# Designing a minibinder for L-threonylcarbamoyladenylate synthase

The target is L-threonylcarbamoyladenylate synthase from Oceanidesulfovibrio.

Target sequence: MNPLTYEEAVGRLRAGSSLVYPTETFFGLGCKATDPQAVGGVVRCKGRPEAKPLPVIVGSLDQLDPLTEGFPEVSQQNCLEALAARFWPGPVAVLLPARKDLPRPLHGATGHVAVRVCGHPLARRLCLEVGEPLVATSANMAGAPPAATVADLDMELVRAAGGYVHGPPDPVGAMPSTIVSILEGGSLRIMRQGIVPCEAFSDLGFRVV

Starting binder: RRVINYPSELDEALKRLDSEEADRLYAEFHAKKRERIEASGGAFGLDLRELYREVLEEVLRERRR

A model of the two together, with the target as the first chain:
């Protein structure tokens, strides 16, 4: 199956389609994060209902605005700013208080959306050219392993999603992004141990619990 | 109202470039920014707005040479 051109990929996403695209960790499957119909389509492409909220990527810090108002507590907000400064763009997602109008699959029952500034230049550029945050769940059927190469993509899933785009570099693979939450008082909790290890946070003065 | 309020000078510099050059500037900026943060021993206590301005000025100066 031939990849879409970059321009075709942007057009598909703007039109409300989903798309498979590379991220710094694995290939992602996503769509405009603020489009409930598109988000529903991603959930259906994955097959079984996903219990965990779908992660979101942005291409710039101003694209956080439609997702969250940030943290009201100063220590949490300071922690967010410190995390963003050191780890973004990059494979650390932060659980942010979700705006009420976001599609439910992004925050589930938790009220929080997992967000990062994506470290992959193509994925970041897609966010900027589409002008919106993108869903970035792994590009695999529920229960199957994620893909770090085009050869490992499930082409039945790719067809159902609306195609794929690729450009260098390949996803690193092996481990997903690390997901953290910021607790009252500004401490971190590791919600998913990923490619960025716990000591990367504690070595820089974050309090990890 | 921005969730994280960063200096607009980076965004302005990126807008003047085609996307390939903009991606290179972006990568250079954030690589330098991370180096500065690691050298200081962490991000807490830093004036992040000043850091961003200093890093941008350094990267732009290097590109002019």
């Amino acid at each position: 199956m031939n990849p879409l051109t970059y321009e075709e990929a942007v057009g598909r996403l703007r039109a409300g389609s989903s798309l498979v695209y590379p991220t710094e960790t694995f290939f992602g499957l996503g769509c405009k994060a603020t489009d409930p119909q598109a988000v529903g389509g991603v959930v259906r492409c994955k097959g079984r209902p996903e219990a965990k909220p779908l992660p979101v990527i942005v291409g710039s810090l101003d694209q956080l605005d439609p997702l969250t108002e940030g943290f009201p507590e100063v220590s949490q907000q300071n922690c967010l700013e410190a995390l963003a400064a050191r780890f973004w763009p990059g494979p650390v997602a932060v659980l942010l208080p979700a705006r009420k109008d976001l599609p439910r699959p992004l925050h589930g029952a938790t009220g929080h959306v997992a967000v990062r500034v994506c470290g992959h230049p193509l994925a970041r550029r897609l966010c900027l050219e589409v002008g919106e945050p993108l869903v970035a769940t792994s590009a695999n059927m529920a229960g199957a392993p994620p893909a770090a190469t085009v050869a490992d993509l499930d082409m039945e899933l790719v067809r159902a999603a609306g195609g794929y785009v690729h450009g260098p570099p390949d996803p690193v693979g092996a481990m997903p992004s690390t997901i953290v939450s910021i607790l009252e008082g500004g401490s971190l909790r590791i919600m998913r141990q990923g490619i960025v290890p716990c000591e990367a946070f504690s070595d820089l003065g974050f309090r990890v619990v | 109202r921005r969730v994280i309020n960063y200096p607009s000078e980076l965004d302005e510099a990126l807008k003047r470039l085609d996307s390939e050059e903009a991606d290179r500037l972006y990568a250079e900026f954030h690589a330098k920014k991370r180096e500065r943060i690691e050298a200081s021993g962490g991000a807490f206590g830093l004036d992040l707005r000043e850091l961003y301005r200093e890093v941008l000025e350094e990267v732009l100066r290097e590109r002019r040479r």

All structures and binding outcomes here come from computer predictions, and none is measured.

## The binder's N-terminal loop and helices

The first design changes the binder's Ile4 to Phe and Leu48 to Tyr, and ranks far worse than the starting binder, which remains the template for further substitutions. In the N-terminal loop, Ile4 rests against target Leu61, Leu64, Leu80 and Glu81, a largely hydrophobic patch. Phe keeps these neighbours and adds target Ala84. In helix 3, Tyr48 retains target Glu81 and Ala85 and adds Ala82. The rings may fit awkwardly, but the contacts alone do not explain the drop.

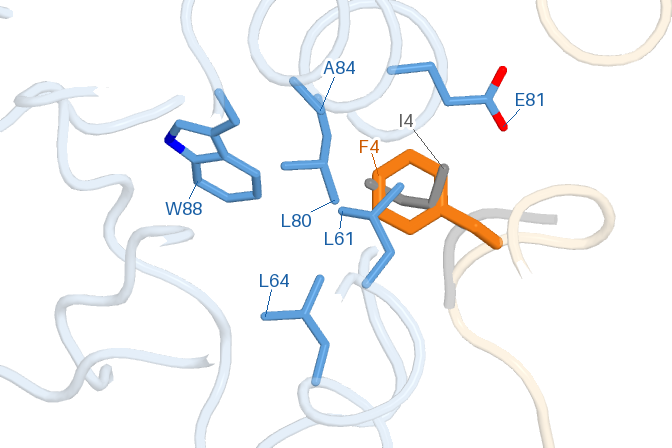
Ile4 to Phe beside target Leu61, Leu64, Leu80 and Glu81, with the old side chain gray, the new one orange and target residues blue. These views use one predicted model apiece and draw its polar contacts as dashes; a bond that most other predictions lack is treated as absent in the text.

Combining Ile4 to Val with Tyr26 to Lys gives a design predicted to bind far worse. It has no reliable placement, so only the old contacts offer clues. Tyr26, in helix 2, lies against target Pro89 and Arg124 and hydrogen-bonds to the latter. Lysine removes the ring and could bring a repelling charge near that arginine.

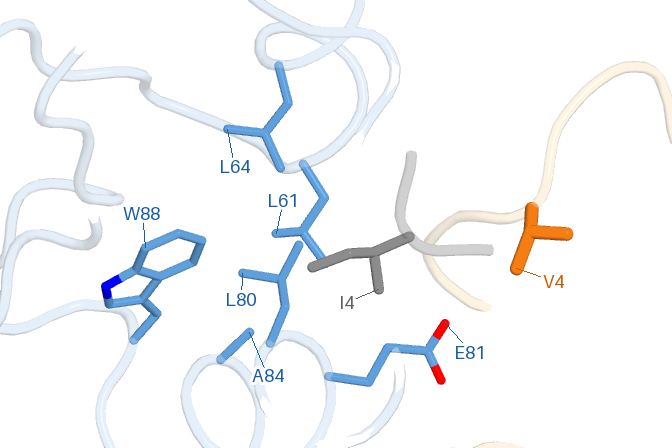
Ile4 to Val, overlaid on the template's pose, near target Leu61, Leu64 and Leu80.

With Arg34 to Lys and Glu38 to Tyr, both in helix 2, the design ranks far worse. Lys34 keeps a hydrogen bond to the backbone of target Pro89 but no longer leans on target Arg86. Tyr38 only grazes Arg86, with which Glu38 forms a salt bridge. Both substitutions thus loosen the hold on one target side chain, a plausible cause.

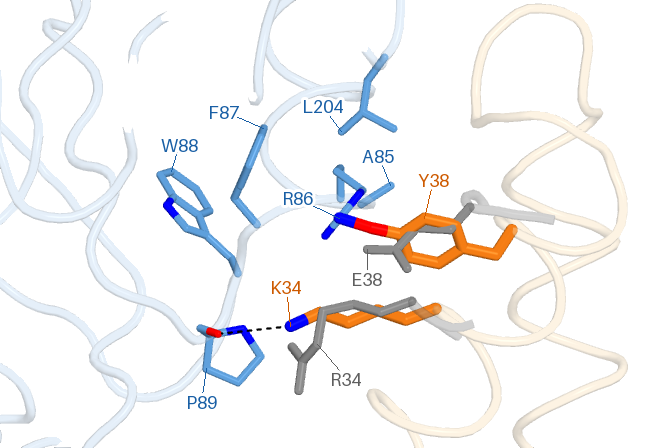
Arg34 to Lys and Glu38 to Tyr around target Arg86 and Pro89.

Next come Arg2 to Lys, Ser19 to Gln, Glu38 to Gln and Tyr52 to Val. Predicted binding is far worse, and the complex is too uncertain to interpret. In the template, Arg2 and Tyr52 are peripheral, while Ser19 touches target Arg125. Neutralizing Glu38 rules out its salt bridge to target Arg86, though any of the four could contribute.

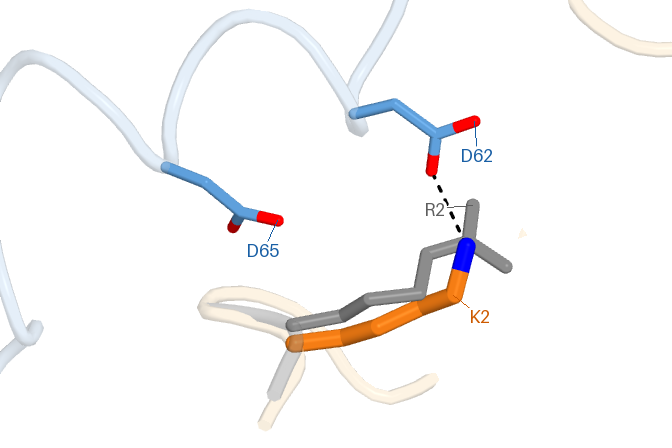
Arg2 to Lys near target Asp62 and Asp65.

A design carrying Tyr6 to Leu, Ile37 to Val, Ala43 to Leu and Leu48 to Lys ranks far worse, without a dependable pose. The original residues all provide close packing: Tyr6 against target Leu61, Ile37 against Ala85 and Arg86, Ala43 against Ala82, and Leu48 against Glu81 and Ala85. Reshaping them together, and adding a charge beside Ala85, may spoil the fit.

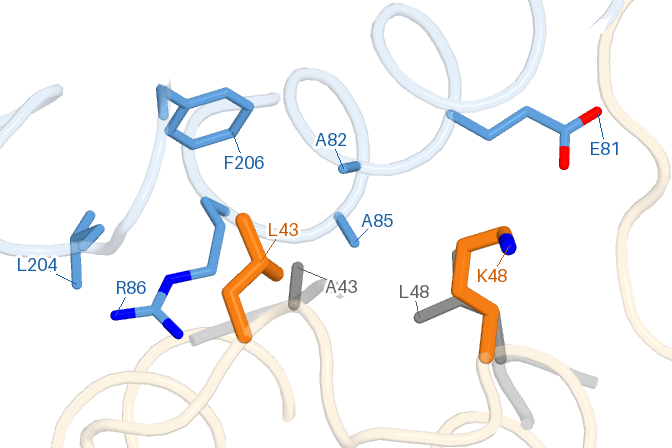
Leu48 to Lys and Ala43 to Leu near target Glu81, Ala82 and Ala85.

## Helix 1 and the binder's loops

Asp11 to Arg together with Ala43 to Pro is predicted to bind better. Asp11, in helix 1, has no lasting contact with the target, whereas arginine forms a salt bridge with target Asp62. Pro43 keeps the contact with target Ala82 and adds Phe206, and its ring may also stiffen the loop between helices 2 and 3. Either substitution could supply the gain, and both enter the new template.

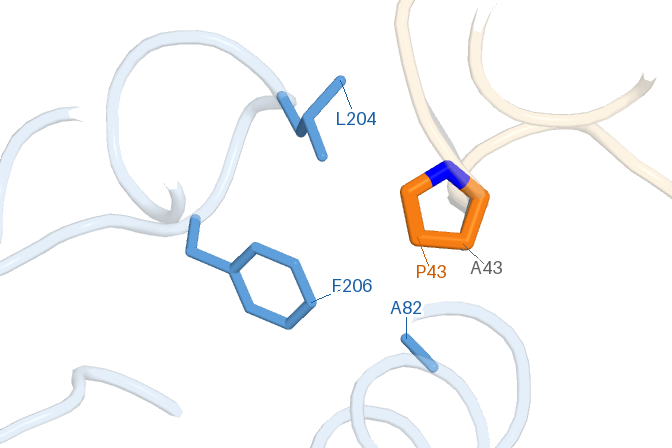
Ala43 to Pro beside target Ala82, Leu204 and Phe206.

The next design has Arg1 to Phe, Arg2 to Gln, Asp23 to Leu and Gly42 to Ala, and it ranks far worse. Phe1 gains a contact with target Glu69, and position 42 stays marginal. Gln2, however, loses the salt bridge that Arg2 makes with target Asp62 in this template. Leu23, in helix 2, still touches target Arg124 and Arg125 but cannot pair with their charges as aspartate does. The lost charge pairs are the likeliest explanation.

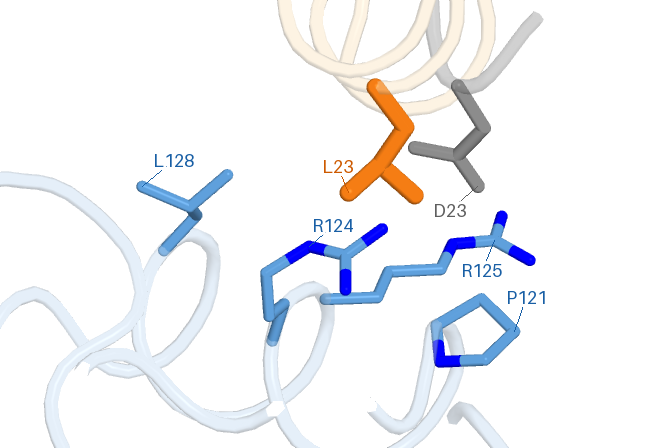
Asp23 to Leu beside target Arg124 and Arg125.

## Around target Ala85 and Arg86

Changing Arg1 to Leu and Lys33 to Ser makes the design rank worse. Position 1 only brushes target Asp65 either way. Lys33 extends from helix 2 to hydrogen-bond with the backbone of target Ala85 and Trp88, which serine seems too short to do. The binder's Asp23 also loses its salt bridge to target Arg125, so the cost may be spread out.

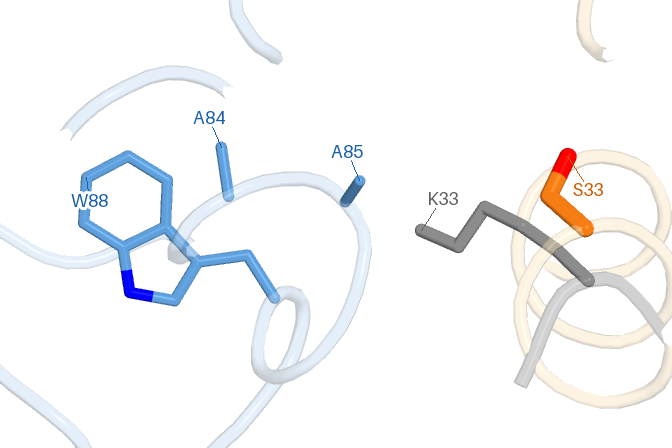
Lys33 to Ser near target Ala84, Ala85 and Trp88.

Lys33 to Arg, paired with Glu38 to Gln, is predicted to bind worse. Arg33 reproduces the lysine's contacts. Gln38 replaces the salt bridge to target Arg86 with a hydrogen bond and loses contact with target Leu204. This points toward position 38, where a neutral amide appears to be a poor stand-in for an acid.

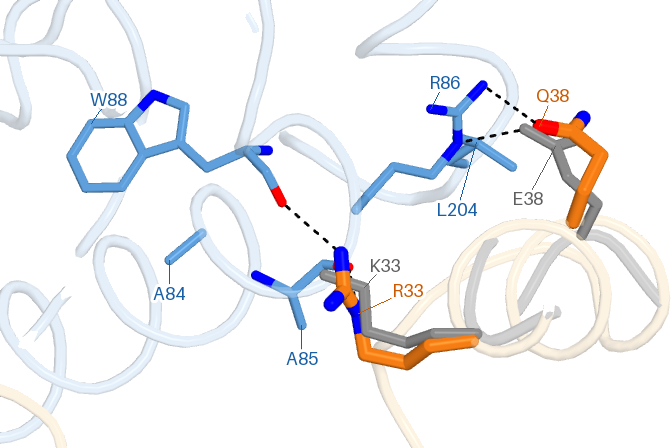
Lys33 to Arg and Glu38 to Gln near target Ala85, Arg86 and Trp88.

With Ala22 to Arg and Leu48 to Val, the design ranks worse. Position 22 remains at the fringe, skimming target Glu129 instead of Arg125. Val48 still meets target Ala85 but no longer reaches Glu81, suggesting that leucine's extra length is useful here.

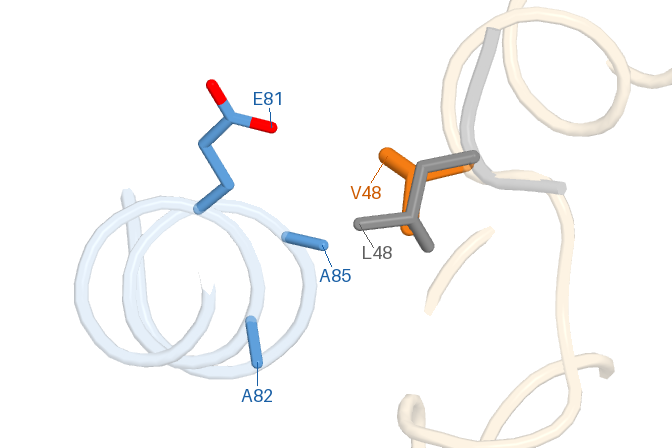
Leu48 to Val beside target Glu81, Ala82 and Ala85.

Arg1 to Asp, Arg34 to Gln, Pro43 to Tyr and Leu48 to Met together rank far worse. The prediction settles on no trustworthy arrangement. Arg1 contributes little contact, but the other substitutions disturb Arg34 against target Arg86, Pro43 against Ala82 and Phe206, and Leu48 against Glu81 and Ala85. Their effects cannot be separated.

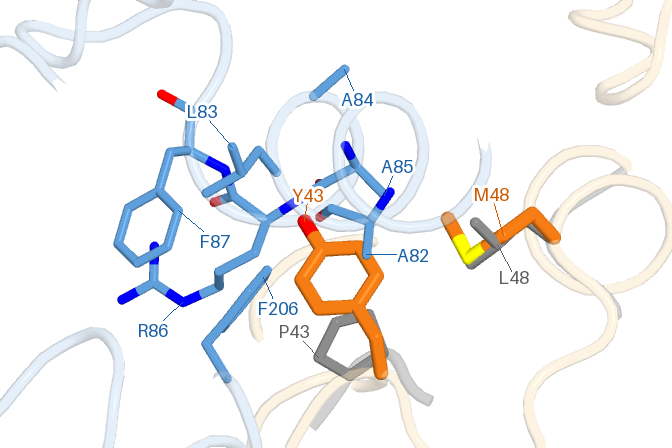
Pro43 to Tyr and Leu48 to Met, overlaid on the template's pose, near target Ala82, Ala85 and Phe206.

Another design combines Arg1 to Lys, Ile4 to Val, Ile37 to Tyr and Glu38 to Asp. It is predicted to bind far worse, although most contacts survive. Lys1 stays peripheral, Val4 holds the hydrophobic patch, and Asp38 keeps the salt bridge to target Arg86. Tyr37 adds a hydrogen bond to the backbone of target Ala82, while the binder's Phe44 loses contact with that alanine. Crowding by the tyrosine is a possible cause.

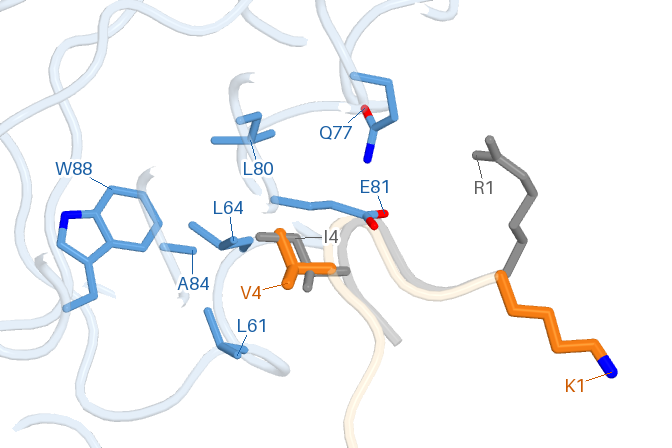
Ile4 to Val and Arg1 to Lys, with target Leu61, Leu64, Gln77 and Leu80.

## Along helix 2 and the Leu61 patch

The design with Tyr6 to Ile, Ser19 to Pro, His30 to Thr and Glu38 to Asp ranks better. Ile6 keeps target Leu61 while giving up Asp62, and Thr30 preserves the contact with target Pro89. Where Ser19 only grazes target Arg125 in the template, Pro19 nestles against it and accepts a hydrogen bond through its backbone carbonyl.

Asp38 maintains the salt bridge to target Arg86. Nearby, the binder's Arg34 gains hydrogen bonds to the backbone of target Arg86 and Phe87, though Lys33 loses its bond to target Trp88. Helix 2 may be seated more favorably, but no single substitution can claim the gain. All four are carried into the new template.

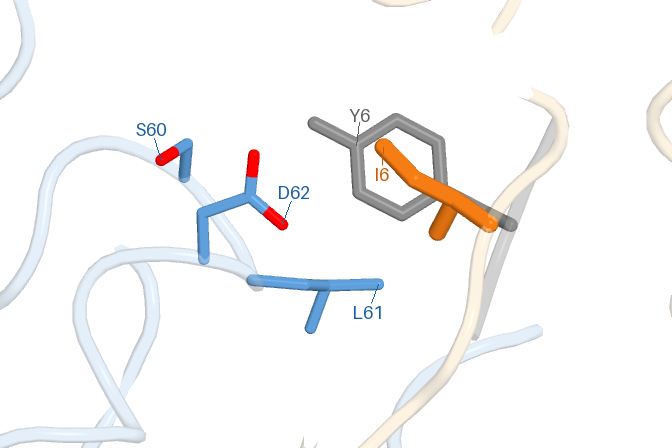
Tyr6 to Ile beside target Ser60, Leu61 and Asp62.

Ile4 to Val plus Lys33 to Arg ranks about the same, and the template is kept. Val4 loses target Leu64 but holds the rest of the patch, while Arg33 restores the hydrogen bond to target Trp88. Unless their effects cancel, both are tolerated, which suggests that their partner substitutions drive the earlier losses.

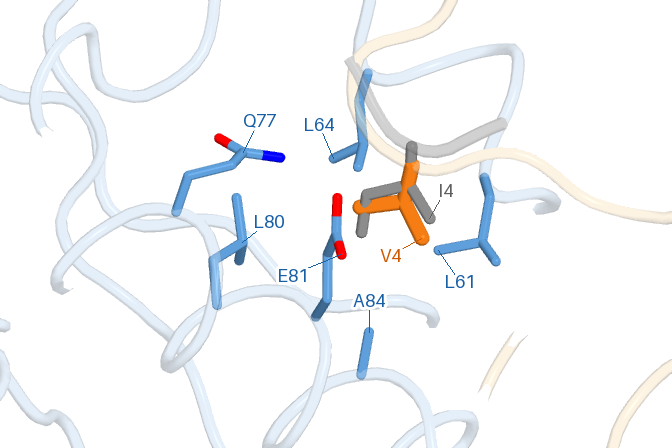
Ile4 to Val among target Leu61, Leu64, Leu80 and Glu81.

Predicted binding is tested next with Asp23 to Glu, Tyr26 to Lys, Asp38 to Gln and Gly41 to Lys. It comes out far worse, with no credible placement. Glu23 keeps its charge, and Gly41 is only on the edge of the interface. The stronger suspects are the loss of Tyr26's ring from target Pro89 and Arg124, and of the acid facing target Arg86. Both changes also appear in earlier designs that rank worse.

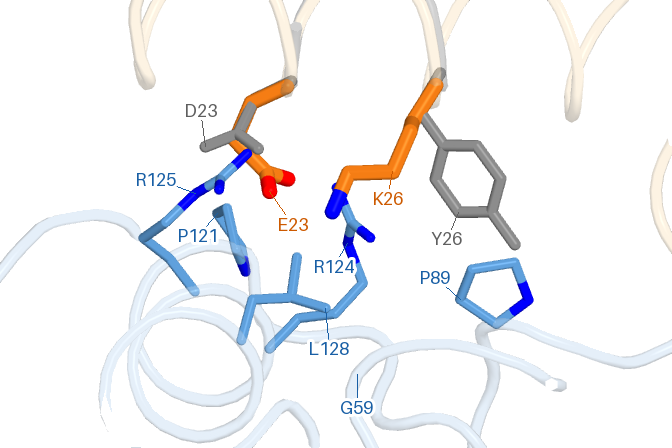
Asp23 to Glu and Tyr26 to Lys, overlaid on the template's pose, near target Pro89, Arg124 and Arg125.

## The loop after helix 2 and its neighbours

A design with Arg11 to Asp, Asp38 to Glu, Pro43 to Ala and Phe44 to Ile ranks far worse. The binder sits differently, losing the salt bridges from position 11 to target Asp62 and from position 38 to target Arg86. Ile44 makes no persistent contact, whereas Phe44 lies against target Ala82, Gly205 and Phe206. The other three substitutions restore starting residues that support the original pose, so losing this aromatic ring is the leading suspect.

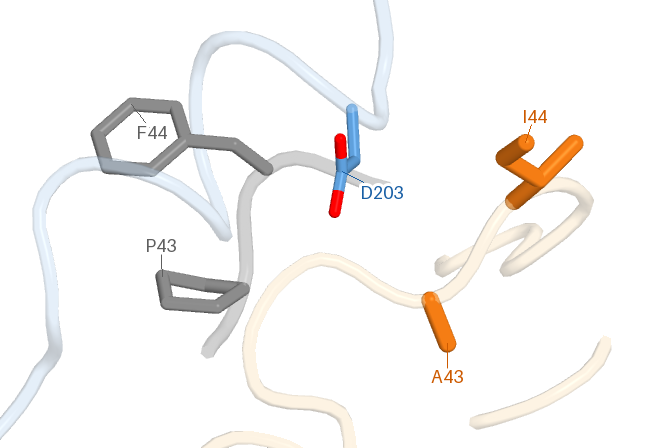
Phe44 to Ile and Pro43 to Ala near target Asp203, with the old binder overlaid on the new pose.

Arg34 to Lys with Gly42 to Met is predicted to bind far worse. Gly42 only brushes target Leu204, and methionine finds no stable partner. Arg34 hydrogen-bonds to the backbone of target Arg86, Phe87 and Pro89, but lysine keeps only the bond to Pro89. Arginine's broad guanidinium group can reach several carbonyls at once, which may outweigh repulsion from target Arg86. Replacing glycine could also strain the loop.

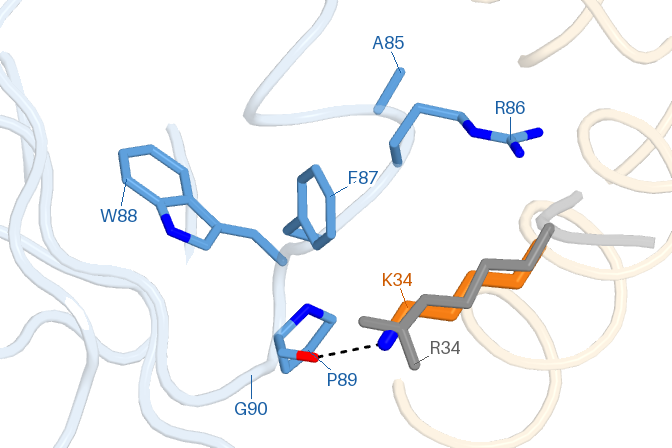
Arg34 to Lys beside target Arg86, Phe87 and Pro89.

Asp23 to Asn, Arg34 to Phe, Asp38 to Met and Pro43 to Phe yield a design that ranks far worse and cannot be placed with confidence. It removes the acids facing target Arg124, Arg125 and Arg86, along with Arg34's hydrogen-bond donors, and puts a bulky ring near target Ala82. Hydrophobic bulk seems unable to replace these polar interactions.

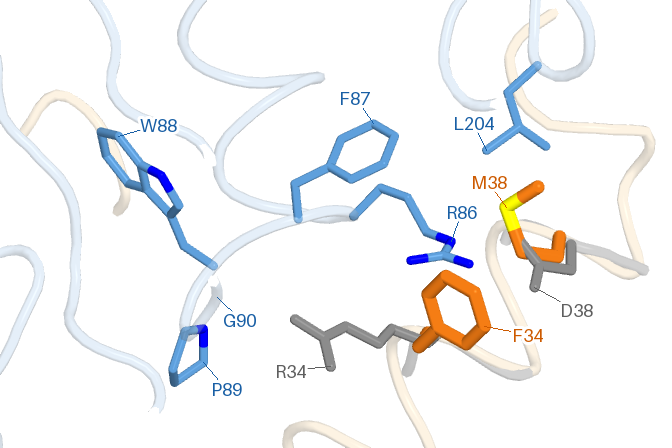
Arg34 to Phe and Asp38 to Met, overlaid on the template's pose, near target Arg86, Phe87 and Pro89.

## The interface as a whole

The best design carries Tyr6 to Ile, Asp11 to Arg, Ser19 to Pro, His30 to Thr, Glu38 to Asp and Ala43 to Pro. It is predicted to bind far better than the starting binder, with a confidently modelled interface.

Final binder: RRVINIPSELREALKRLDPEEADRLYAEFTAKKRERIDASGGPFGLDLRELYREVLEEVLRERRR

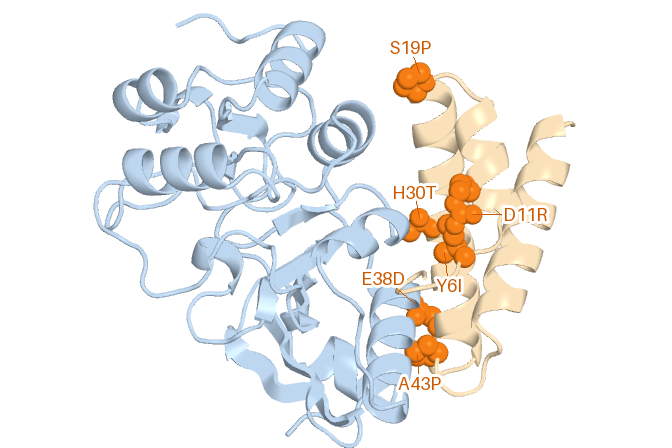
The final complex, with the target pale blue, the binder pale orange and side chains that differ from the start as orange spheres.

Because substitutions always come in groups, preferences at single positions are inferences. The predictions favor complementary charges: binder Arg2 and Arg11 facing target Asp62, Asp23 facing target Arg124 and Arg125, and an acid at position 38 facing target Arg86. They also favor long hydrogen-bond donors toward the target backbone from Ala85 to Pro89, with lysine or arginine at binder position 33 and specifically arginine at 34.

For packing, the favored designs have Val3, Ile4 or Val4, and Ile6 around target Leu61 and Leu64, with Val3's backbone bonding to target Asp65 and Gln77. Binder Pro19 meets target Arg125, Tyr26 and Thr30 cover target Pro89, Ile37 and Leu48 flank target Ala85, and Pro43 and Phe44 lie against target Ala82 and Phe206.

The predictions argue against neutralizing the binder's acids at 23 and 38, replacing Arg34, shortening Lys33 or Leu48, removing the rings at 26 and 44, or introducing large aromatics at 4, 37, 43 and 48.